A nanobody against dihydroneopterin aldolase, mutant by mutant

A lone tyrosine on a strand stands out in this site on 7,8-dihydroneopterin aldolase, from an unclassified Verrucomicrobiota bacterium. The rest is helices and loops, rich in charged side chains. Every structure here is a model, and every gain or loss is calculated, not measured.

The target: MSDRINILGLEVYAHIGVPDEERARRQKLLVNLGLKLRSIGEAAVADNVALTVDYAQVANEVKDVATSRPRKLIETLAEDIATAVLAHELVREVSVEIEKFILPDTRLVSVEIKRKAPKKKKEKAPAPVAAKEVHHTQRLTKLRRSV

The starting nanobody: QVQLQESGGGLVQAGGSLRLSCAASGSISSRDYMGWYRQAPGKEREFVAGILSRGVTFYADSVKGRFTISRDNAKNTVYLQMNSLKPEDTAVYYCAVYKRSGSDNPDDNLDDDYYWGQGTQVTVSS

Residues are numbered sequentially along each chain, not by an antibody scheme. Mutations are always in the binder, and each mutant is built from and compared with the best design so far.

What does R54N+P106L do? In CDR2, R54 forms a salt bridge with target E61 and a hydrogen bond to H88. In CDR3, P106 only grazes target R26.

Result: predicted binding is stronger, and both mutations are kept. The nanobody shifts, N54 hydrogen-bonds to E61, and L106 rests against the target's tyrosine, Y13. Leucine on an aromatic ring may bury useful nonpolar surface, though neither mutation can take sole credit.

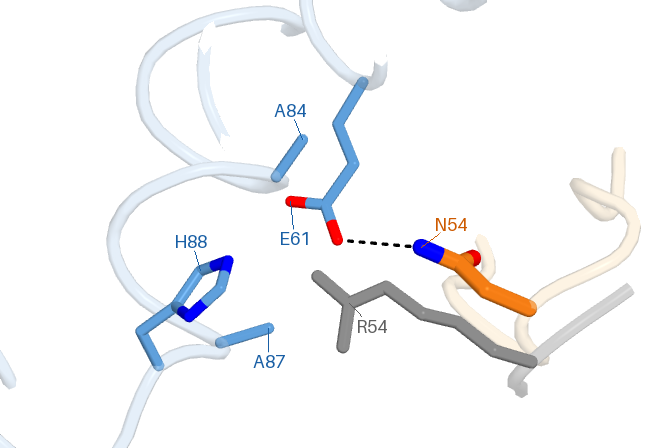
R54N near target E61, A84, A87 and H88, with the old side chain gray, the new one orange and target residues blue. These views use one predicted model apiece and draw its polar contacts as dashes; the discussion ignores those that don't recur across predictions.

How does F58L+L106Y compare? F58 in CDR2 lies against target D80 and T83, and L106 against Y13.

Result: the mutant ranks lower. It has no reliable placement on the target, so its contacts are unknown. Leucine may cover less of the helix than a ring does, or tyrosine may be too bulky at 106.

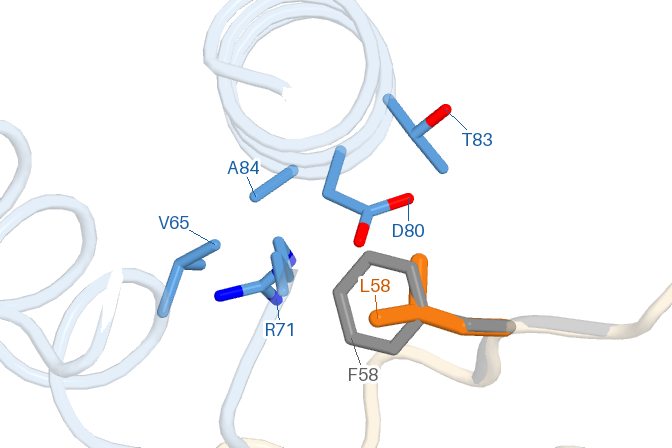
F58L, overlaid on the earlier pose, near target V65, D80 and T83.

What about two CDR3 prolines, L106P+N109P? L106 touches target Y13, while N109 has no lasting partner.

Result: predicted binding is weaker. P106 still meets Y13 and P109 finds no partner. The pose moves, and binder R100 gains contact with target T67 but loses its salt bridge to D64. Proline restricts the backbone, so the pair may bend the loop unfavorably.

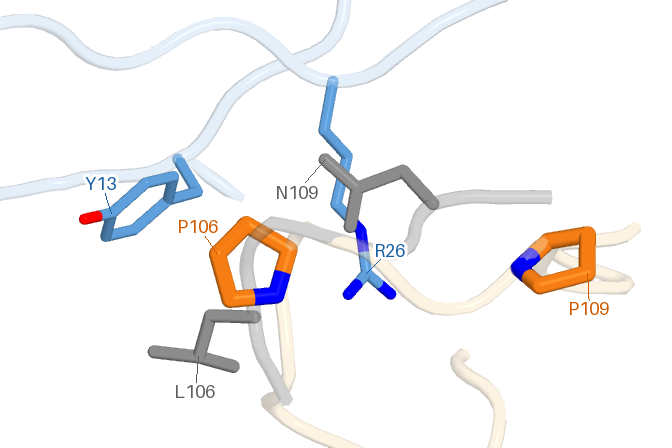
L106P+N109P with target Y13 and R26.

What happens with D111F? This CDR3 aspartate makes no consistent contact with the target.

Result: the mutant ranks far lower. No dependable pose emerges, and lost contacts cannot explain why. Perhaps the aspartate helps shape the loop, or a large hydrophobic ring does not fit there.

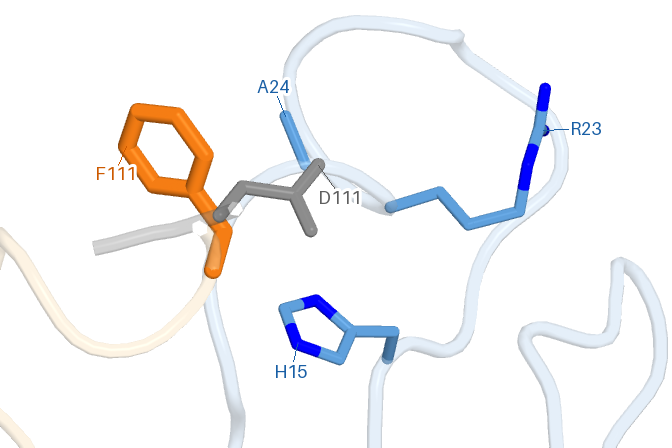
D111F near target H15, R23 and A24.

Where does L52P+L106Y lead? L52 in CDR2 leans on target D64, and L106 on Y13.

Result: predicted binding is much weaker, with no trustworthy pose. Proline could distort CDR2. Tyrosine at 106 features in both this loss and an earlier one, but each time with another mutation, so its share is uncertain.

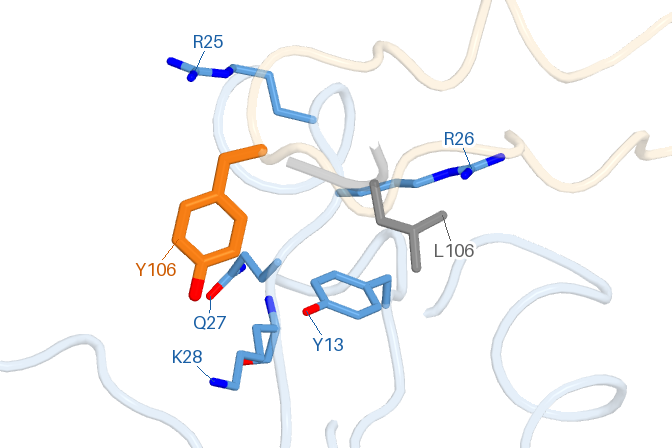
L106Y, overlaid on the earlier pose, near target Y13, R26 and K28.

What does F58N do? The ring of F58 sits against target D80 and T83.

Result: the ranking drops sharply, and the model cannot settle on a placement. This mutation stands alone, so position 58 matters. A small polar amide probably cannot replace a broad nonpolar face, which also fits the outcome with leucine.

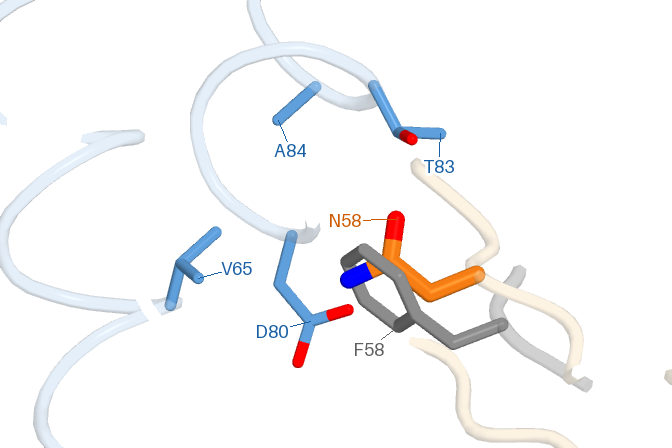
F58N near target V65, D80, T83 and A84.

How does Y98F+D113V fare? Both sit in CDR3, where Y98 touches target S68 and D113 forms a salt bridge with R26.

Result: predicted binding is far weaker, and the pose is uncertain. The mutant gives up a hydroxyl and a negative charge together. Either could matter, as could the effect of a branched valine on the loop.

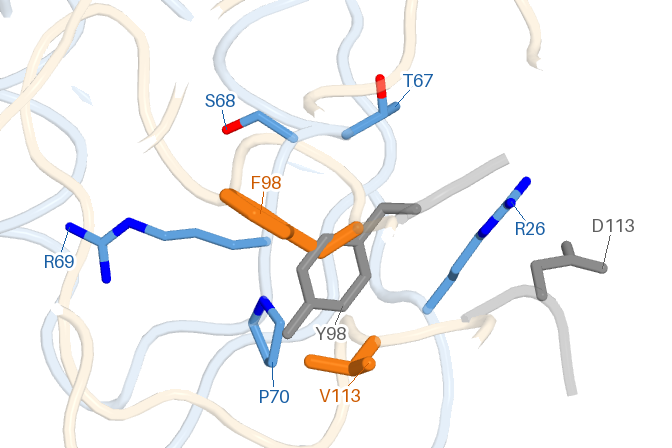
Y98F+D113V, overlaid on the earlier pose, near target R26, T67 and S68.

What comes of S103R? This small CDR3 serine has no regular target contact.

Result: the mutant ranks higher and becomes the best design so far. R103 forms a salt bridge with target D64, hydrogen-bonds to N60, including its backbone, and lies along K63, D64 and T67. As the pose shifts, the backbone of binder G102 bonds to target R26, and binder Y33 leaves R69. Arginine seems suited to this helix because its long chain covers surface while its positive tip reaches the acid.

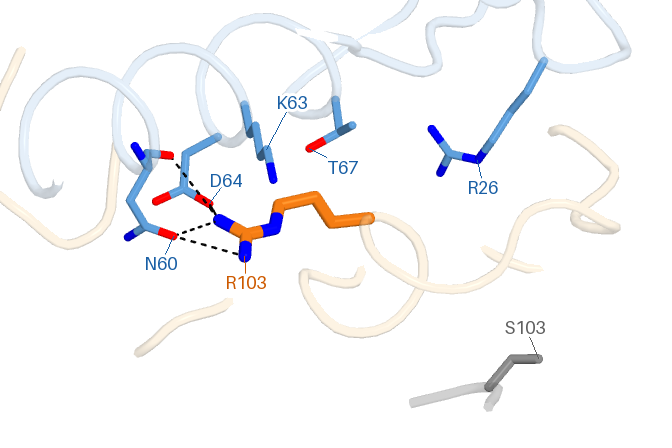
S103R near target N60, K63, D64 and T67, with the old binder overlaid on the new pose.

What is the effect of N109P+Y114N in CDR3? N109 brushes target H15, A24 and R25, and Y114 rests on P70.

Result: predicted binding falls steeply, and no convincing pose remains. Aromatic rings stack well against proline, so losing the ring at P70 is a plausible cause. The new proline at 109 may contribute too.

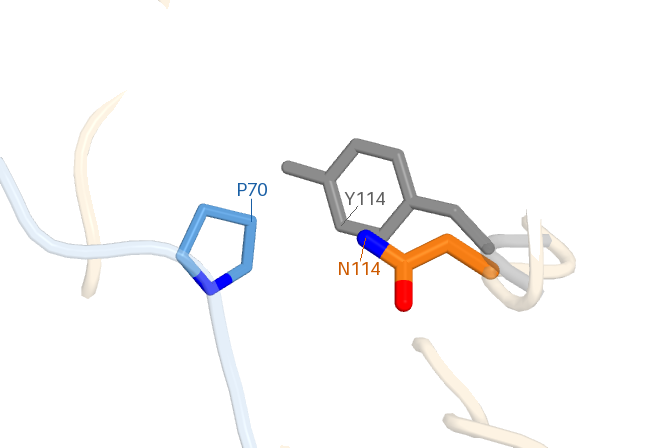
Y114N beside target P70.

And Y33E+G102P? Y33 in CDR1 hydrogen-bonds to target D64 and T67, and lies against both and S68. The backbone of G102 bonds to target R26.

Result: this mutant ranks much lower. In a shifted pose, E33 keeps only S68, P102 merely skims R26, and binder R103 loses its bond to the backbone of target N60. Glutamate is probably repelled by D64, and proline may forbid a turn that glycine allows.

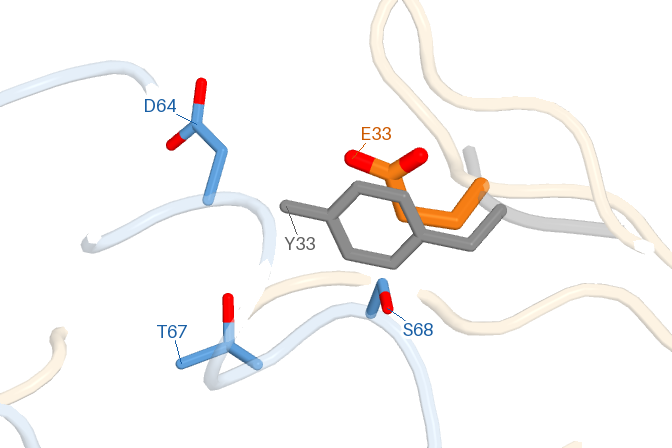
Y33E near target D64, T67 and S68.

What does R103H change? R103 spans target N60, K63, D64 and T67, with hydrogen bonds and a salt bridge.

Result: predicted binding is weaker. H103 loses all those contacts and only grazes target R26, although binder Y33 regains R69. Histidine is shorter and mostly uncharged, so like serine it probably lacks the reach and charge this helix favors.

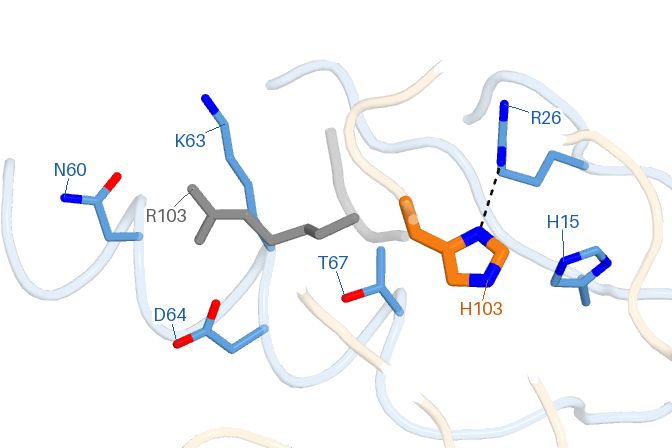
R103H with target R26, N60, K63, D64 and T67.

How does N109S+D113Y turn out? N109 lightly touches target H15, A24 and R25, and D113 has its salt bridge to R26.

Result: predicted binding is stronger, and both mutations are carried forward. S109 brushes H15 and A24, and Y113 only skims R26. The pose shifts: binder Y98 gains target H15 and the backbone of binder D108 bonds to R26, while R103 loses its bond to the N60 backbone. The benefit seems to come from a resettled loop, and the salt bridge at 113 is dispensable in this combination.

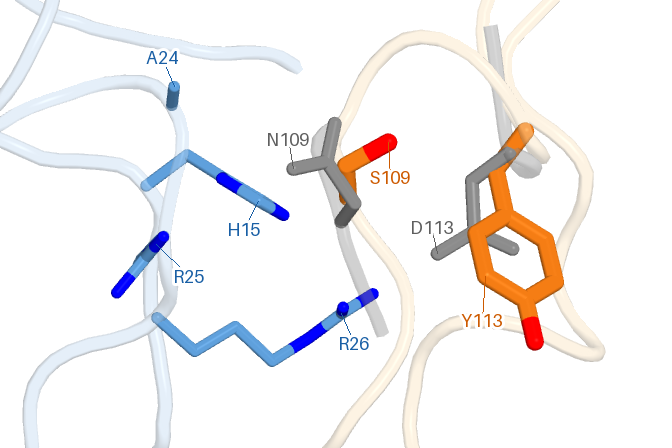
N109S+D113Y near target H15, A24, R25 and R26.

What follows from D108T+Y114F? D108 in CDR3 bonds through its backbone to target R26, and Y114 lies on P70.

Result: the mutant ranks far lower. F114 stays on P70, but T108 touches R26 without the hydrogen bond. Binder N105 also loses its backbone bond to R26, and R103 comes off target T67. A branched threonine may disturb the backbone arrangement around R26.

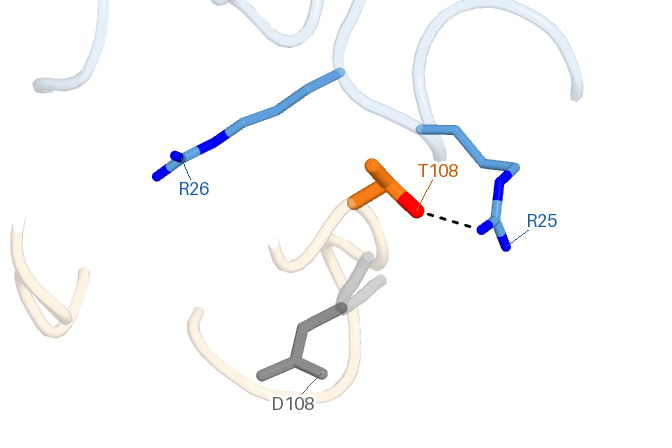
D108T near target R25 and R26.

What does Y114F do by itself? The tyrosine's contact is with target P70.

Result: predicted binding is weaker. The ring remains on P70, yet binder D108 trades its backbone bond to target R26 for simple contact. The missing hydroxyl may help position the loop. The drop is smaller than with D108T+Y114F, suggesting that the threonine adds a cost of its own.

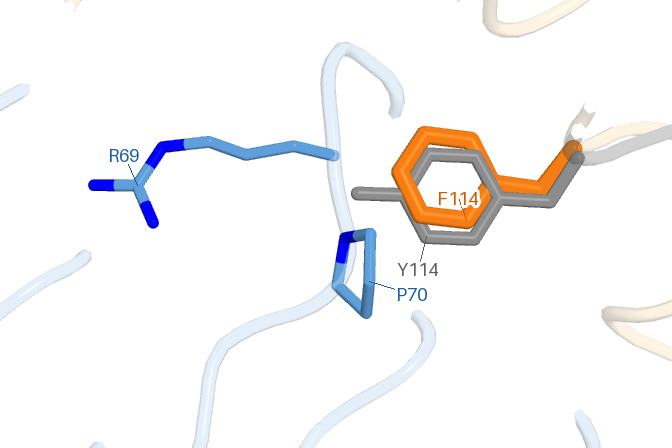
Y114F beside target R69 and P70.

How does K99R compare? This CDR3 lysine has no persistent target contact.

Result: the ranking is much lower. R99 finds no lasting partner either, but the pose moves and binder Y33 loses contact with target T67. The charge is unchanged and the contacts explain little, though the larger tip may crowd the loop.

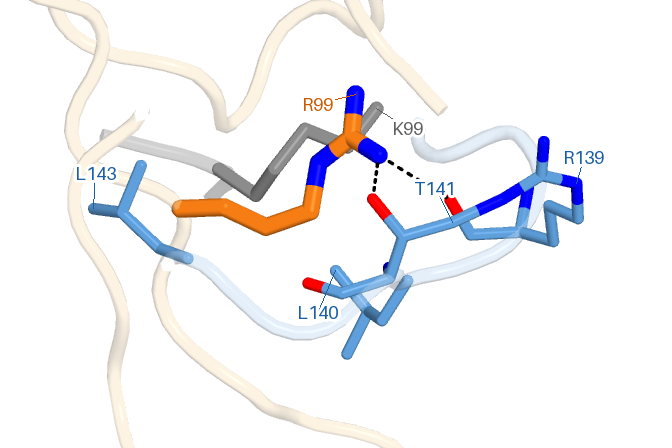
K99R with target R139, L140, T141 and L143, with the old binder overlaid on the new pose.

What about R100T+N105D in CDR3? R100 forms a salt bridge with target D64, and the backbone of N105 bonds to R26.

Result: predicted binding is far weaker. T100 has no stable contact, and D105 only brushes target Y13 and R26. In the shifted pose, binder Y33 gains target R69 but loses its hold on D64 and its packing against T67. Removing a positive charge near D64 may loosen this whole patch, though N105D could share the blame.

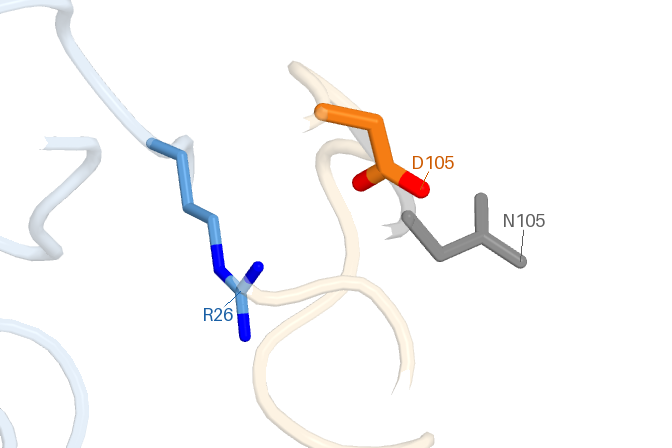
N105D near target R26, with the old binder overlaid on the new pose.

The best design overall carries R54N+S103R+P106L+N109S+D113Y. It ranks far higher than the start, and its interface is predicted with moderate confidence.

Its sequence: QVQLQESGGGLVQAGGSLRLSCAASGSISSRDYMGWYRQAPGKEREFVAGILSNGVTFYADSVKGRFTISRDNAKNTVYLQMNSLKPEDTAVYYCAVYKRSGRDNLDDSLDDYYYWGQGTQVTVSS

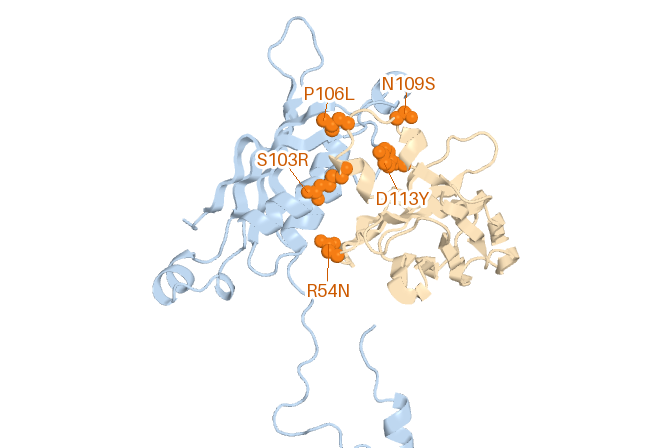
The final complex, with the target pale blue, the binder pale orange and side chains that differ from the start as orange spheres.

So what does this target want? The predictions favor surrounding its D64 with long positive side chains at binder positions 100 and 103, even with target K63 nearby, and a tyrosine at 33 that hydrogen-bonds to D64 and T67. They favor phenylalanine at 58 over target V65, D80 and T83, tyrosine at 114 on P70, and tyrosine at 98 by H15 and R26. Leucine at 106 appears to suit target Y13, although it is never tested alone. In the framework, binder F47 meets target R69 and binder E44 pairs with K72.

The models also favor a CDR3 shape that offers target R26 backbone hydrogen bonds from positions 102, 105 and 108, with binder L110 against target H15 and P70. They argue against shrinking the aromatic side chains, placing an acid beside D64, and adding prolines to the loops, though each proline comes with a second mutation. Binder K99 and D111 are best left as they are: neither has a steady target contact, yet the replacement tried at each sharply weakens predicted binding.